Engineer: This site mixes exposed hydrophobic side chains with scattered charges, so a binder has to cover a greasy surface without stranding polar groups. The target is a DUF6879 domain-containing protein from Actinomycetes, and the design is a 72-residue minibinder.

The target sequence is MQLLLNGAFEATFRSFERSAFHLEVADVYDIAEESEPIRRYLAGEPDDFAWQEPWLDLIRRTTATGRSVRRLRVVTVPHGLYTRWLLSVSHLNVDAGERIRWLPRDDLNGLPVTADDFWIFDDRRVVFTLVAPDGSFTAGAATEDPAIVGHCARVRDALWPRAVPHEDYVRP

The starting binder is DVEEQIEEIAEELLEEVREERDEETANEALDEFIERLKEILEENGVDLDEVLDRALSYVLRKAFEWLAELEQ

In silico complex, binder last:
């Protein structure tokens, strides 16, 4: 297990060959770059999404090579502010080639979920994403241990078919 | 019992991280924890999927808390 400091994740994301999957299990994240976009959303003000463009460009380049990027968000219903905002902007990620699905927490029905968020790359490498108790965000923990990778892959495979694609989730 | 064994191993390895206070020691301690956890679970016929997440999350969070304090 290798602890990753801020910035080391990008190198891992650039080097995967076939597939990346992200499980997100929290309803709210304290991300400084999202504070102003969320304020604009609440105020009904225009947003040019420049804050997200570096990620969207990375996703377009990644998926253009035939590599897959999937994201599953486990969310509480009724949705809080952060989730409502994400629902309003996630079409940009989908258009860039990200496959996003949503799973209401009450619909888990005993299916496995992890205590921490994780990325799994190529079914070979897992990066756990850890949030400090004070809400400040922090670092990844990377491993290629077959038992841990296998566990995370089983979690993904149990949850993904049950989750609703973004395009369907936002429809009335 | 199995939970007590897991807790004892976790605390022993976290003590090493706290004493050495460096990333390489933390990485080695986490690797040792994982291997000892697998051995305990196999010896007791416990499914790894039942306990891995909670045990690993606890140890990872403690190791990060200590390393984050050093980097401040």
């Amino acid at each position: 297990m290798q602890l990753l400091l801020n910035g080391a994740f990008e190198a891992t994301f650039r080097s995967f060959e076939r597939s990346a999957f992200h499980l997100e299990v929290a309803d709210v994240y304290d991300i400084a770059e999202e504070s102003e976009p969320i304020r604009r959303y609440l105020a009904g003000e225009p947003d040019d999404f420049a804050w997200q463009e570096p990620w969207l460009d990375l996703i377009r380049r990644t998926t253009a090579t035939g590599r897959s990027v999937r994201r599953l968000r486990v969310v509480t219903v009724p949705h809080g502010l952060y989730t409502r905002w994400l629902l309003s902007v996630s079409h940009l990620n989908v258009d860039a080639g990200e496959r996003i699905r949503w799973l209401p927490r009450d619909d888990l029905n005993g299916l496995p979920v992890t205590a921490d968020d994780f990325w799994i790359f190529d079914d070979r490498r897992v990066v756990f994403t850890l949030v400090a108790p004070d809400g400040s965000f922090t670092a990844g923990a990377a491993t290629e241990d077959p038992a841990i990778v296998g566990h995370c892959a089983r979690v993904r495979d149990a949850l993904w078919p049950r989750a609703v694609p973004h395009e369907d989730y936002v429809r009335p | 019992d199995v939970e007590e064994q897991i807790e004892e191993i976790a605390e022993e390895l976290l003590e090493e991280v706290r004493e050495e206070r460096d990333e390489e020691t933390a990485n080695e301690a986490l690797d040792e924890f994982i291997e000892r956890l697998k051995e305990i679970l196999e010896e007791n016929g416990v499914d790894l999927d039942e306990v891995l997440d909670r045990a690993l999350s606890y140890v990872l969070r403690k190791a990060f808390e200590w390393l984050a304090e050093l980097e401040q």

Analyst: All structures and outcomes here are computed, and none is measured. Binder helices 2 and 3 lie across the target's N-terminal residues, neighbouring strands and loops, and a helix. Each trial mutates the incumbent, the best design so far, and is compared with it.

Engineer: The first trial pairs N27I with K38V in helix 2. Binder N27 touches target Q2 and hydrogen-bonds to the L3 backbone, while K38 forms a salt bridge with target D145. What happens?

Analyst: Predicted binding is greatly reduced, so the starting design stays. I27 rests against L3 and V38 against target A147, but both polar links are gone. Either loss could be responsible.

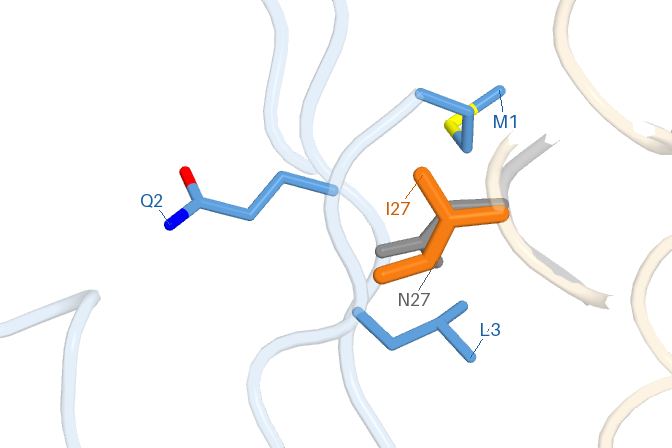
N27I beside target M1, Q2 and L3, with the old side chain gray, the new one orange and target residues blue. In every panel, a dashed line is a polar contact in that particular model; the text follows the consensus of the predictions, so the two can differ.

Engineer: What about D31F with K38Y? Binder D31 hydrogen-bonds to the backbone of target M1, and K38 again starts out paired with D145.

Analyst: This ranks far lower. F31 only grazes M1. Y38 lies against D145 and hydrogen-bonds to it, but a neutral hydroxyl may be a poor substitute for a positive charge. The cost cannot be divided between the mutations.

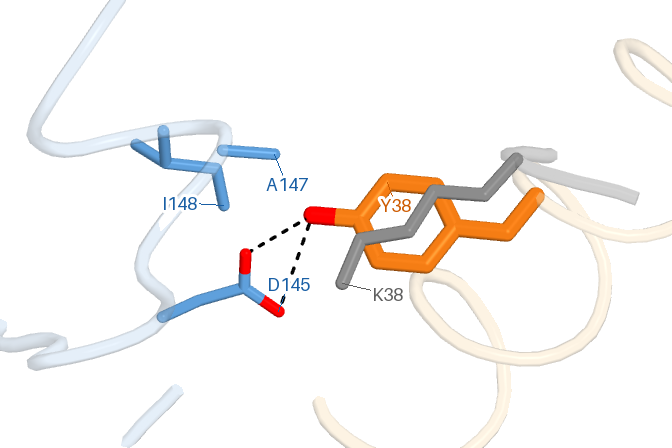
K38Y with target D145, A147 and I148.

Engineer: In helix 3, binder L56 sits against target M1, F128 and I148, and L67 against L3. How do L56T and L67Y fare together?

Analyst: They are predicted to destabilize the complex. Y67 still meets L3, but T56 reaches only F128, and binder D49 loses its hold on target H151. The small, polar threonine probably underfills a hydrophobic space, though tyrosine may contribute.

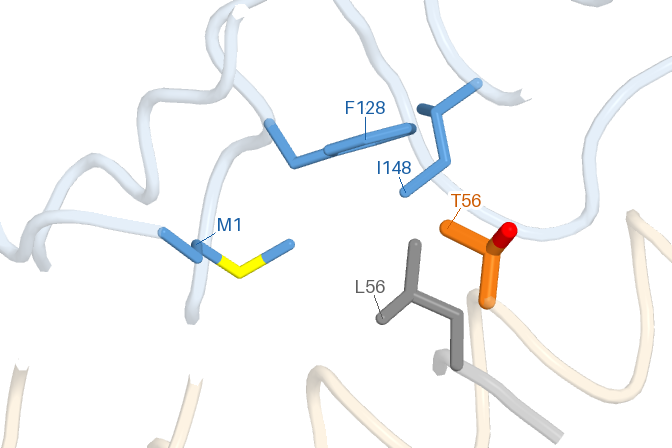
L56T with target M1, F128 and I148.

Engineer: Next is R61H. This helix 3 arginine makes a salt bridge with target D116 and a hydrogen bond to the V131 backbone.

Analyst: Predicted binding is improved, and this becomes the incumbent. H61 hydrogen-bonds to D116 and leans on target L130, while binder F64 gains contact with A132. A compact ring may serve both the acid and the leucine, with less flexibility to lose than arginine.

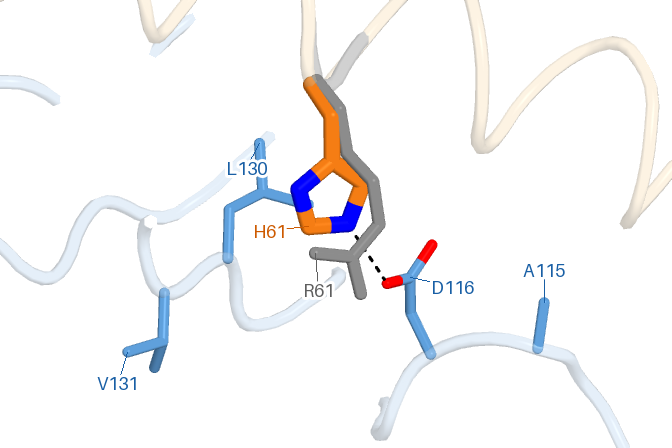
R61H with target A115, D116, L130 and V131.

Engineer: And E71K? That glutamate, near the end of helix 3, only brushes target F137.

Analyst: Predicted binding is essentially unchanged, so E71 remains. The lysine reaches target L5, but a contact this peripheral seems to add little.

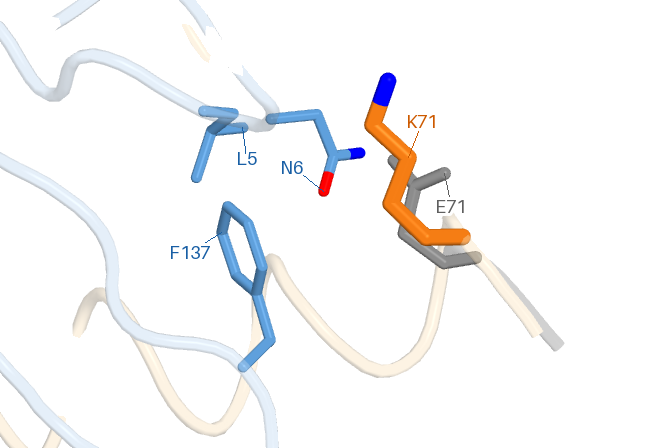
E71K with target L5, N6 and F137.

Engineer: Back in helix 2, binder L30 covers target M1 and L3, and I34 covers M1 and I148. What do L30Y and I34L do?

Analyst: Together they rank much lower. Y30 keeps the same partners, while L34 keeps I148 but trades M1 for D145. Tyrosine's bulk or leucine's different branching may spoil the fit around M1; the contacts alone hardly explain so large a drop.

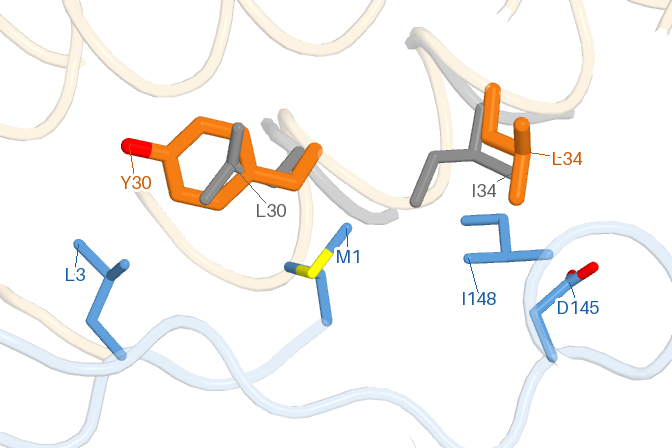
I34L and L30Y with target M1, L3, D145 and I148.

Engineer: Now N27L alone, replacing the asparagine that touches target Q2 and bonds to the L3 backbone.

Analyst: Predicted binding is reduced. L27 meets M1 and L3 but cannot make that hydrogen bond, and binder L30 and I34 lose contact with L3 and M1, respectively. Like the earlier isoleucine variant, this suggests that the exposed backbone needs a polar partner.

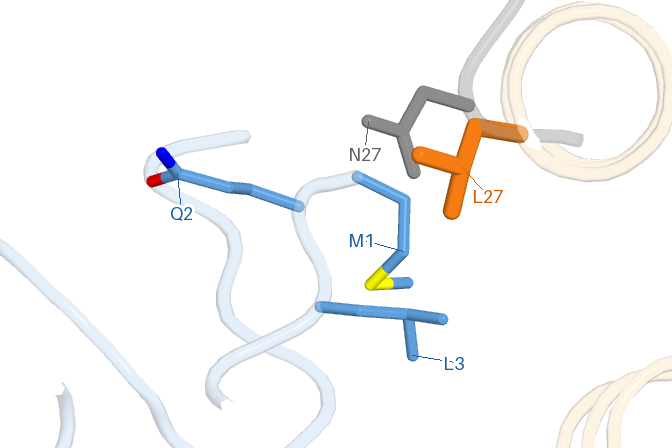
N27L with target M1, Q2 and L3.

Engineer: Binder D49, in helix 3, lies against target H151, hydrogen-bonds to it and forms a salt bridge with R154. What does D49S give?

Analyst: The mutation is predicted to destabilize the complex. Serine scarcely reaches H151 and has no charge to offer R154, which likely accounts for the loss.

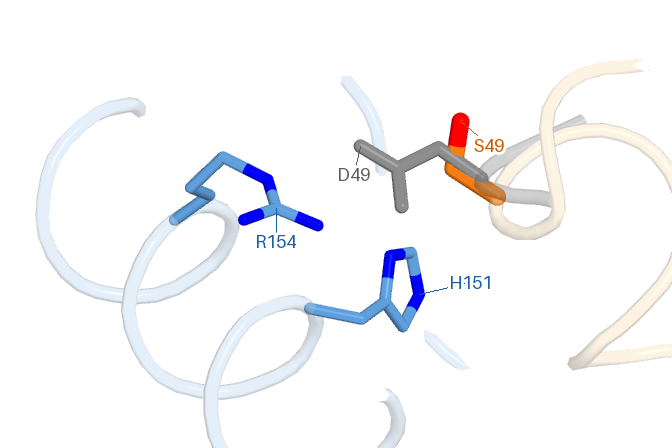
D49S with target H151 and R154.

Engineer: Consider E23D with L56M. Binder E23, in helix 2, skims target L3 and L5, while L56 sits among M1, F128 and I148.

Analyst: The pair ranks lower. D23 has no lasting contact with the target, and M56 retains only M1. As with threonine, leucine's branched shape seems hard to replace, although neither mutation at 56 comes alone.

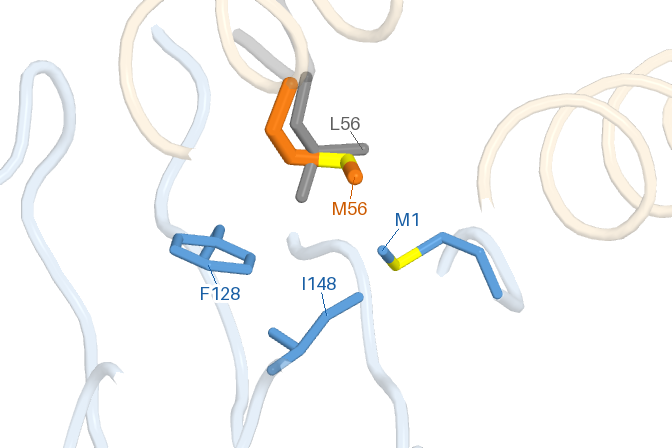
L56M with target M1, F128 and I148.

Engineer: Then come E35A and S57D. Binder E35, in helix 2, sits near the like-charged target D145, and S57, in helix 3, hydrogen-bonds to D116.

Analyst: Predicted binding is sharply reduced. A35 withdraws from the target, removing one possible repulsion. But D57 presses against A115 and D116, putting acid against acid where there was a hydrogen bond. That is the likelier culprit, and it could mask any benefit from alanine.

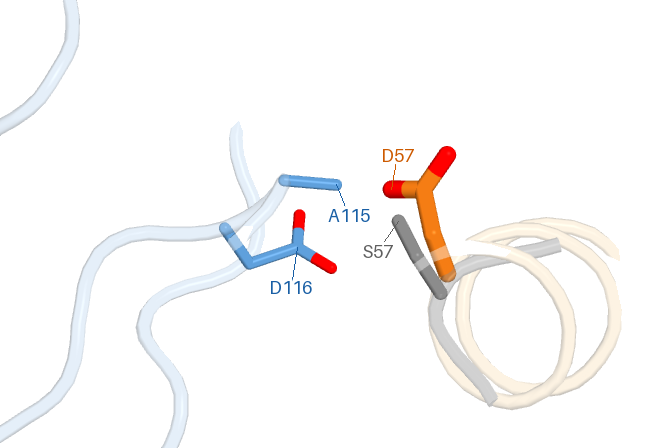
S57D with target A115 and D116.

Engineer: How about N27T with D53W? Binder N27 has its Q2 contact and L3 backbone bond, and D53, in helix 3, rests on target T114.

Analyst: That combination is predicted to destabilize the complex severely. T27 loses the bond and only brushes M1 and Q2. W53 spreads over T114, F128, H151 and C152, yet binder L48 and L52 lose contact with target A147 and I148. The large ring may wedge the helix away, adding to the loss at 27.

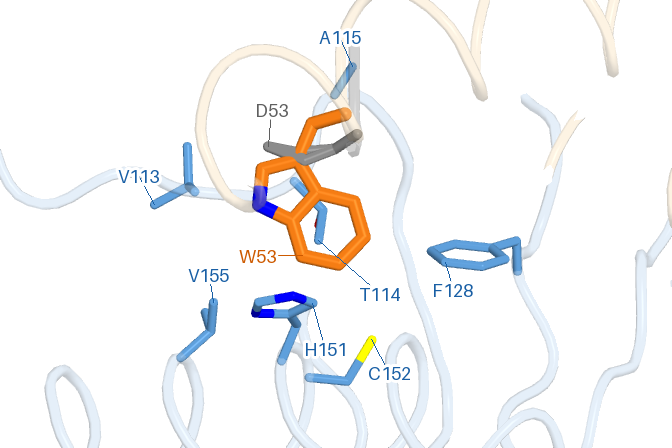
D53W with target V113, T114, A115, F128, H151, C152 and V155.

Engineer: In the incumbent, binder F64 in helix 3 touches target L5, L130, A132, F137, T138 and A139. What is the result of F64V?

Analyst: It ranks higher and takes over as the incumbent, now carrying H61 and V64. Valine has a smaller footprint, on L3, T138 and A139. Elsewhere, binder E23 gains L5 and D53 gains H151, while L60 loses F128. Perhaps a smaller hydrophobic group lets the helices settle more comfortably.

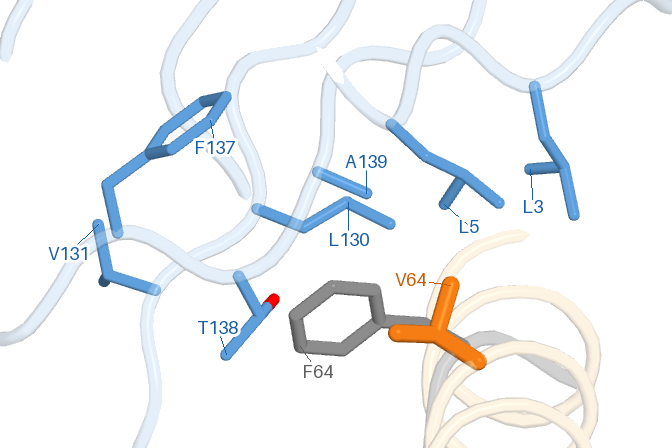
F64V with target L3, L5, L130, V131, F137, T138 and A139.

Engineer: What if V64N follows, replacing that valine against target L3, T138 and A139?

Analyst: Predicted binding is reduced, so valine stays. N64 hydrogen-bonds to T138 and touches L130, but gives up L3 and A139. Taken with the phenylalanine result, this suggests that the position favors a side chain both compact and nonpolar.

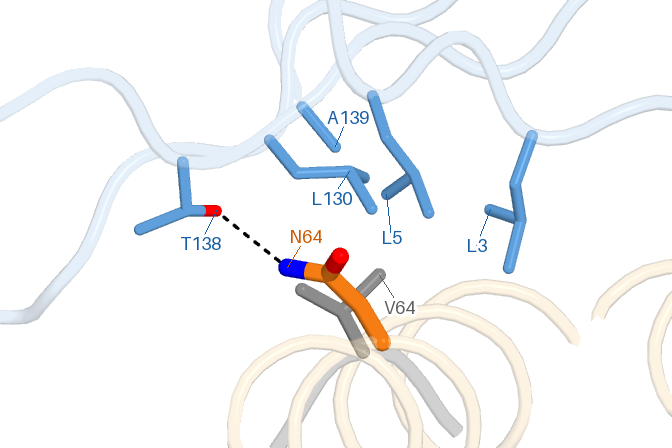
V64N with target L3, L5, L130, T138 and A139.

Engineer: Next, E23L with D53S. Binder E23 now lies against target L5, while D53 touches T114 and H151 and hydrogen-bonds to the histidine.

Analyst: These are predicted to stabilize the complex, and both enter the incumbent. L23 meets target L3, and S53 keeps T114 while bonding to the A115 backbone. Binder K38 also gains A147, and L67 gains L5. Leucine plausibly suits its greasy surroundings, and serine removes a charge near the D116 loop, but neither can be credited separately.

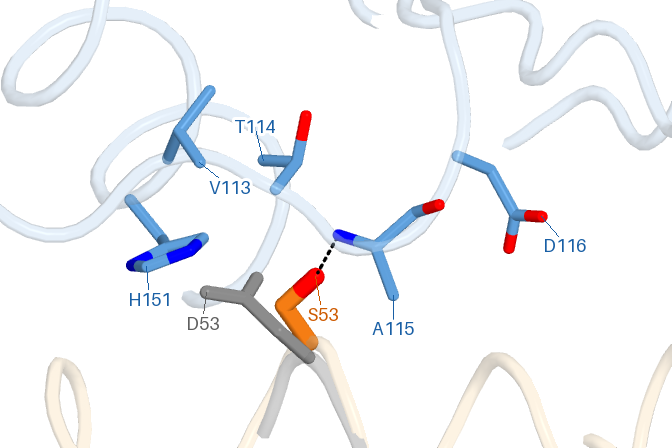
D53S with target V113, T114, A115, D116 and H151.

Engineer: Binder A68, late in helix 3, makes no consistent contact with the target. What does A68Y do?

Analyst: It ranks about level, and alanine is kept. Y68 hydrogen-bonds to the backbone of target S136 and lies against F137, which binder V64 and E65 now touch too. The contacts don't explain why this brings no gain.

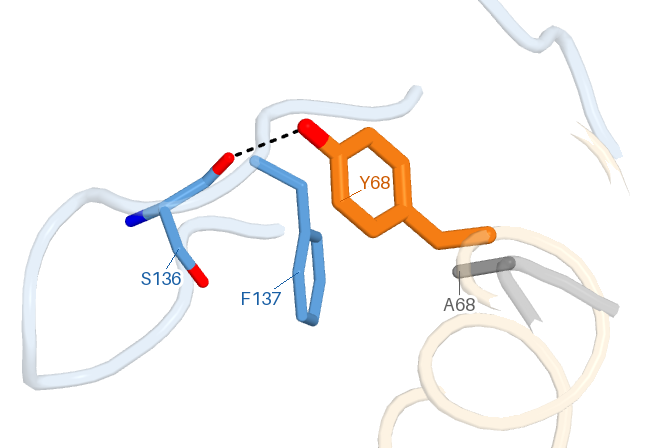
A68Y with target S136 and F137.

Engineer: And E43N, at a helix 2 position that also has no regular partner on the target?

Analyst: Predicted binding is effectively unchanged, and the incumbent stands. Asparagine stays clear of the target as well, so there is probably little for it to affect.

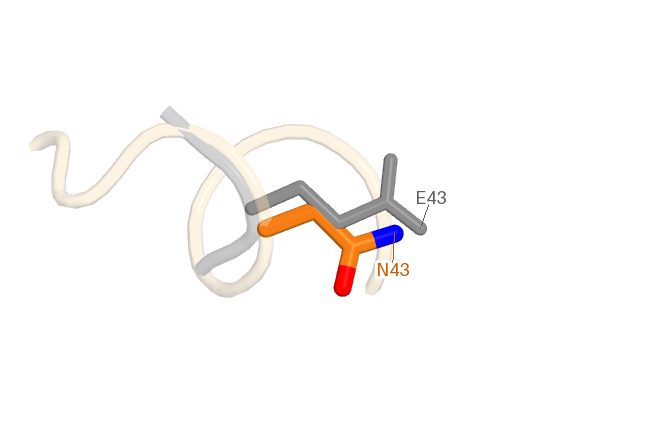
E43N, with no target residue close enough to be drawn.

Engineer: What about D49E? The binder's aspartate still touches and hydrogen-bonds to target H151 and pairs with R154.

Analyst: Predicted binding is greatly reduced. E49 touches both residues and keeps the salt bridge, but the H151 hydrogen bond disappears. Binder N27 also loses M1, and K38 loses A147. The extra methylene may shift the binder. With serine also ranking lower, aspartate's exact reach seems to matter along with its charge.

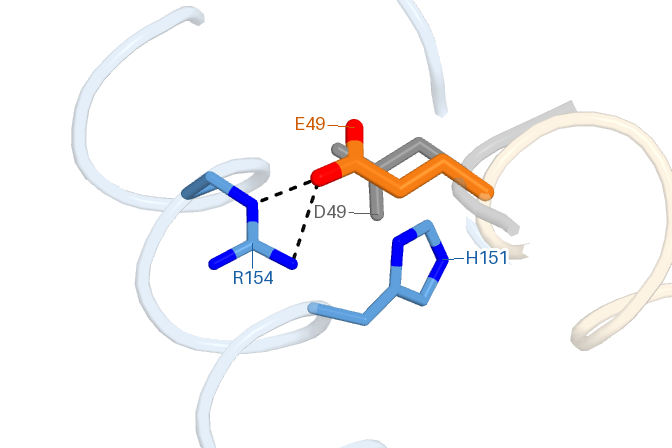
D49E with target H151 and R154.

Engineer: Which design comes out best overall?

Analyst: The one carrying E23L, D53S, R61H and F64V. It ranks far higher than the start, and its interface is predicted with confidence.

Its sequence is DVEEQIEEIAEELLEEVREERDLETANEALDEFIERLKEILEENGVDLDEVLSRALSYVLHKAVEWLAELEQ

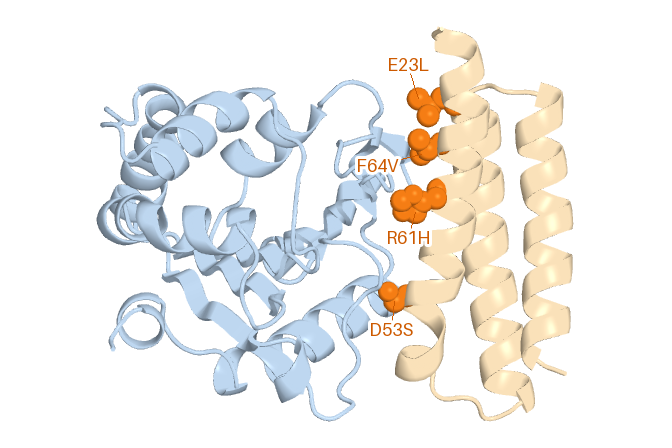
The whole final complex, with the target pale blue, the binder pale orange and side chains that differ from the start as orange spheres.

Engineer: So what does this target want from a binder?

Analyst: The predictions favor aliphatic side chains over the target's M1, L3, L5, F128, L130 and I148. Binder L23, L30, I34, L52, L56, L60 and L67 supply that cover, though none of these is tested alone. A compact nonpolar residue is preferred at 64.

Around that core, they favor well-placed polar groups. The clearest cases are binder N27 for the target's L3 backbone, D49 for H151 and R154, and H61 for D116 and L130. Paired mutations give more tentative support to D31 at the M1 backbone, K38 at D145, S53 at the A115 backbone and S57 at D116.

They argue against trading these polar anchors for hydrophobic groups, shortening or lengthening D49, and probably against an acid at 57 or a bulky ring at 53. Extra contacts from positions 68 and 71 bring no predicted gain, so fit appears to count for more than coverage.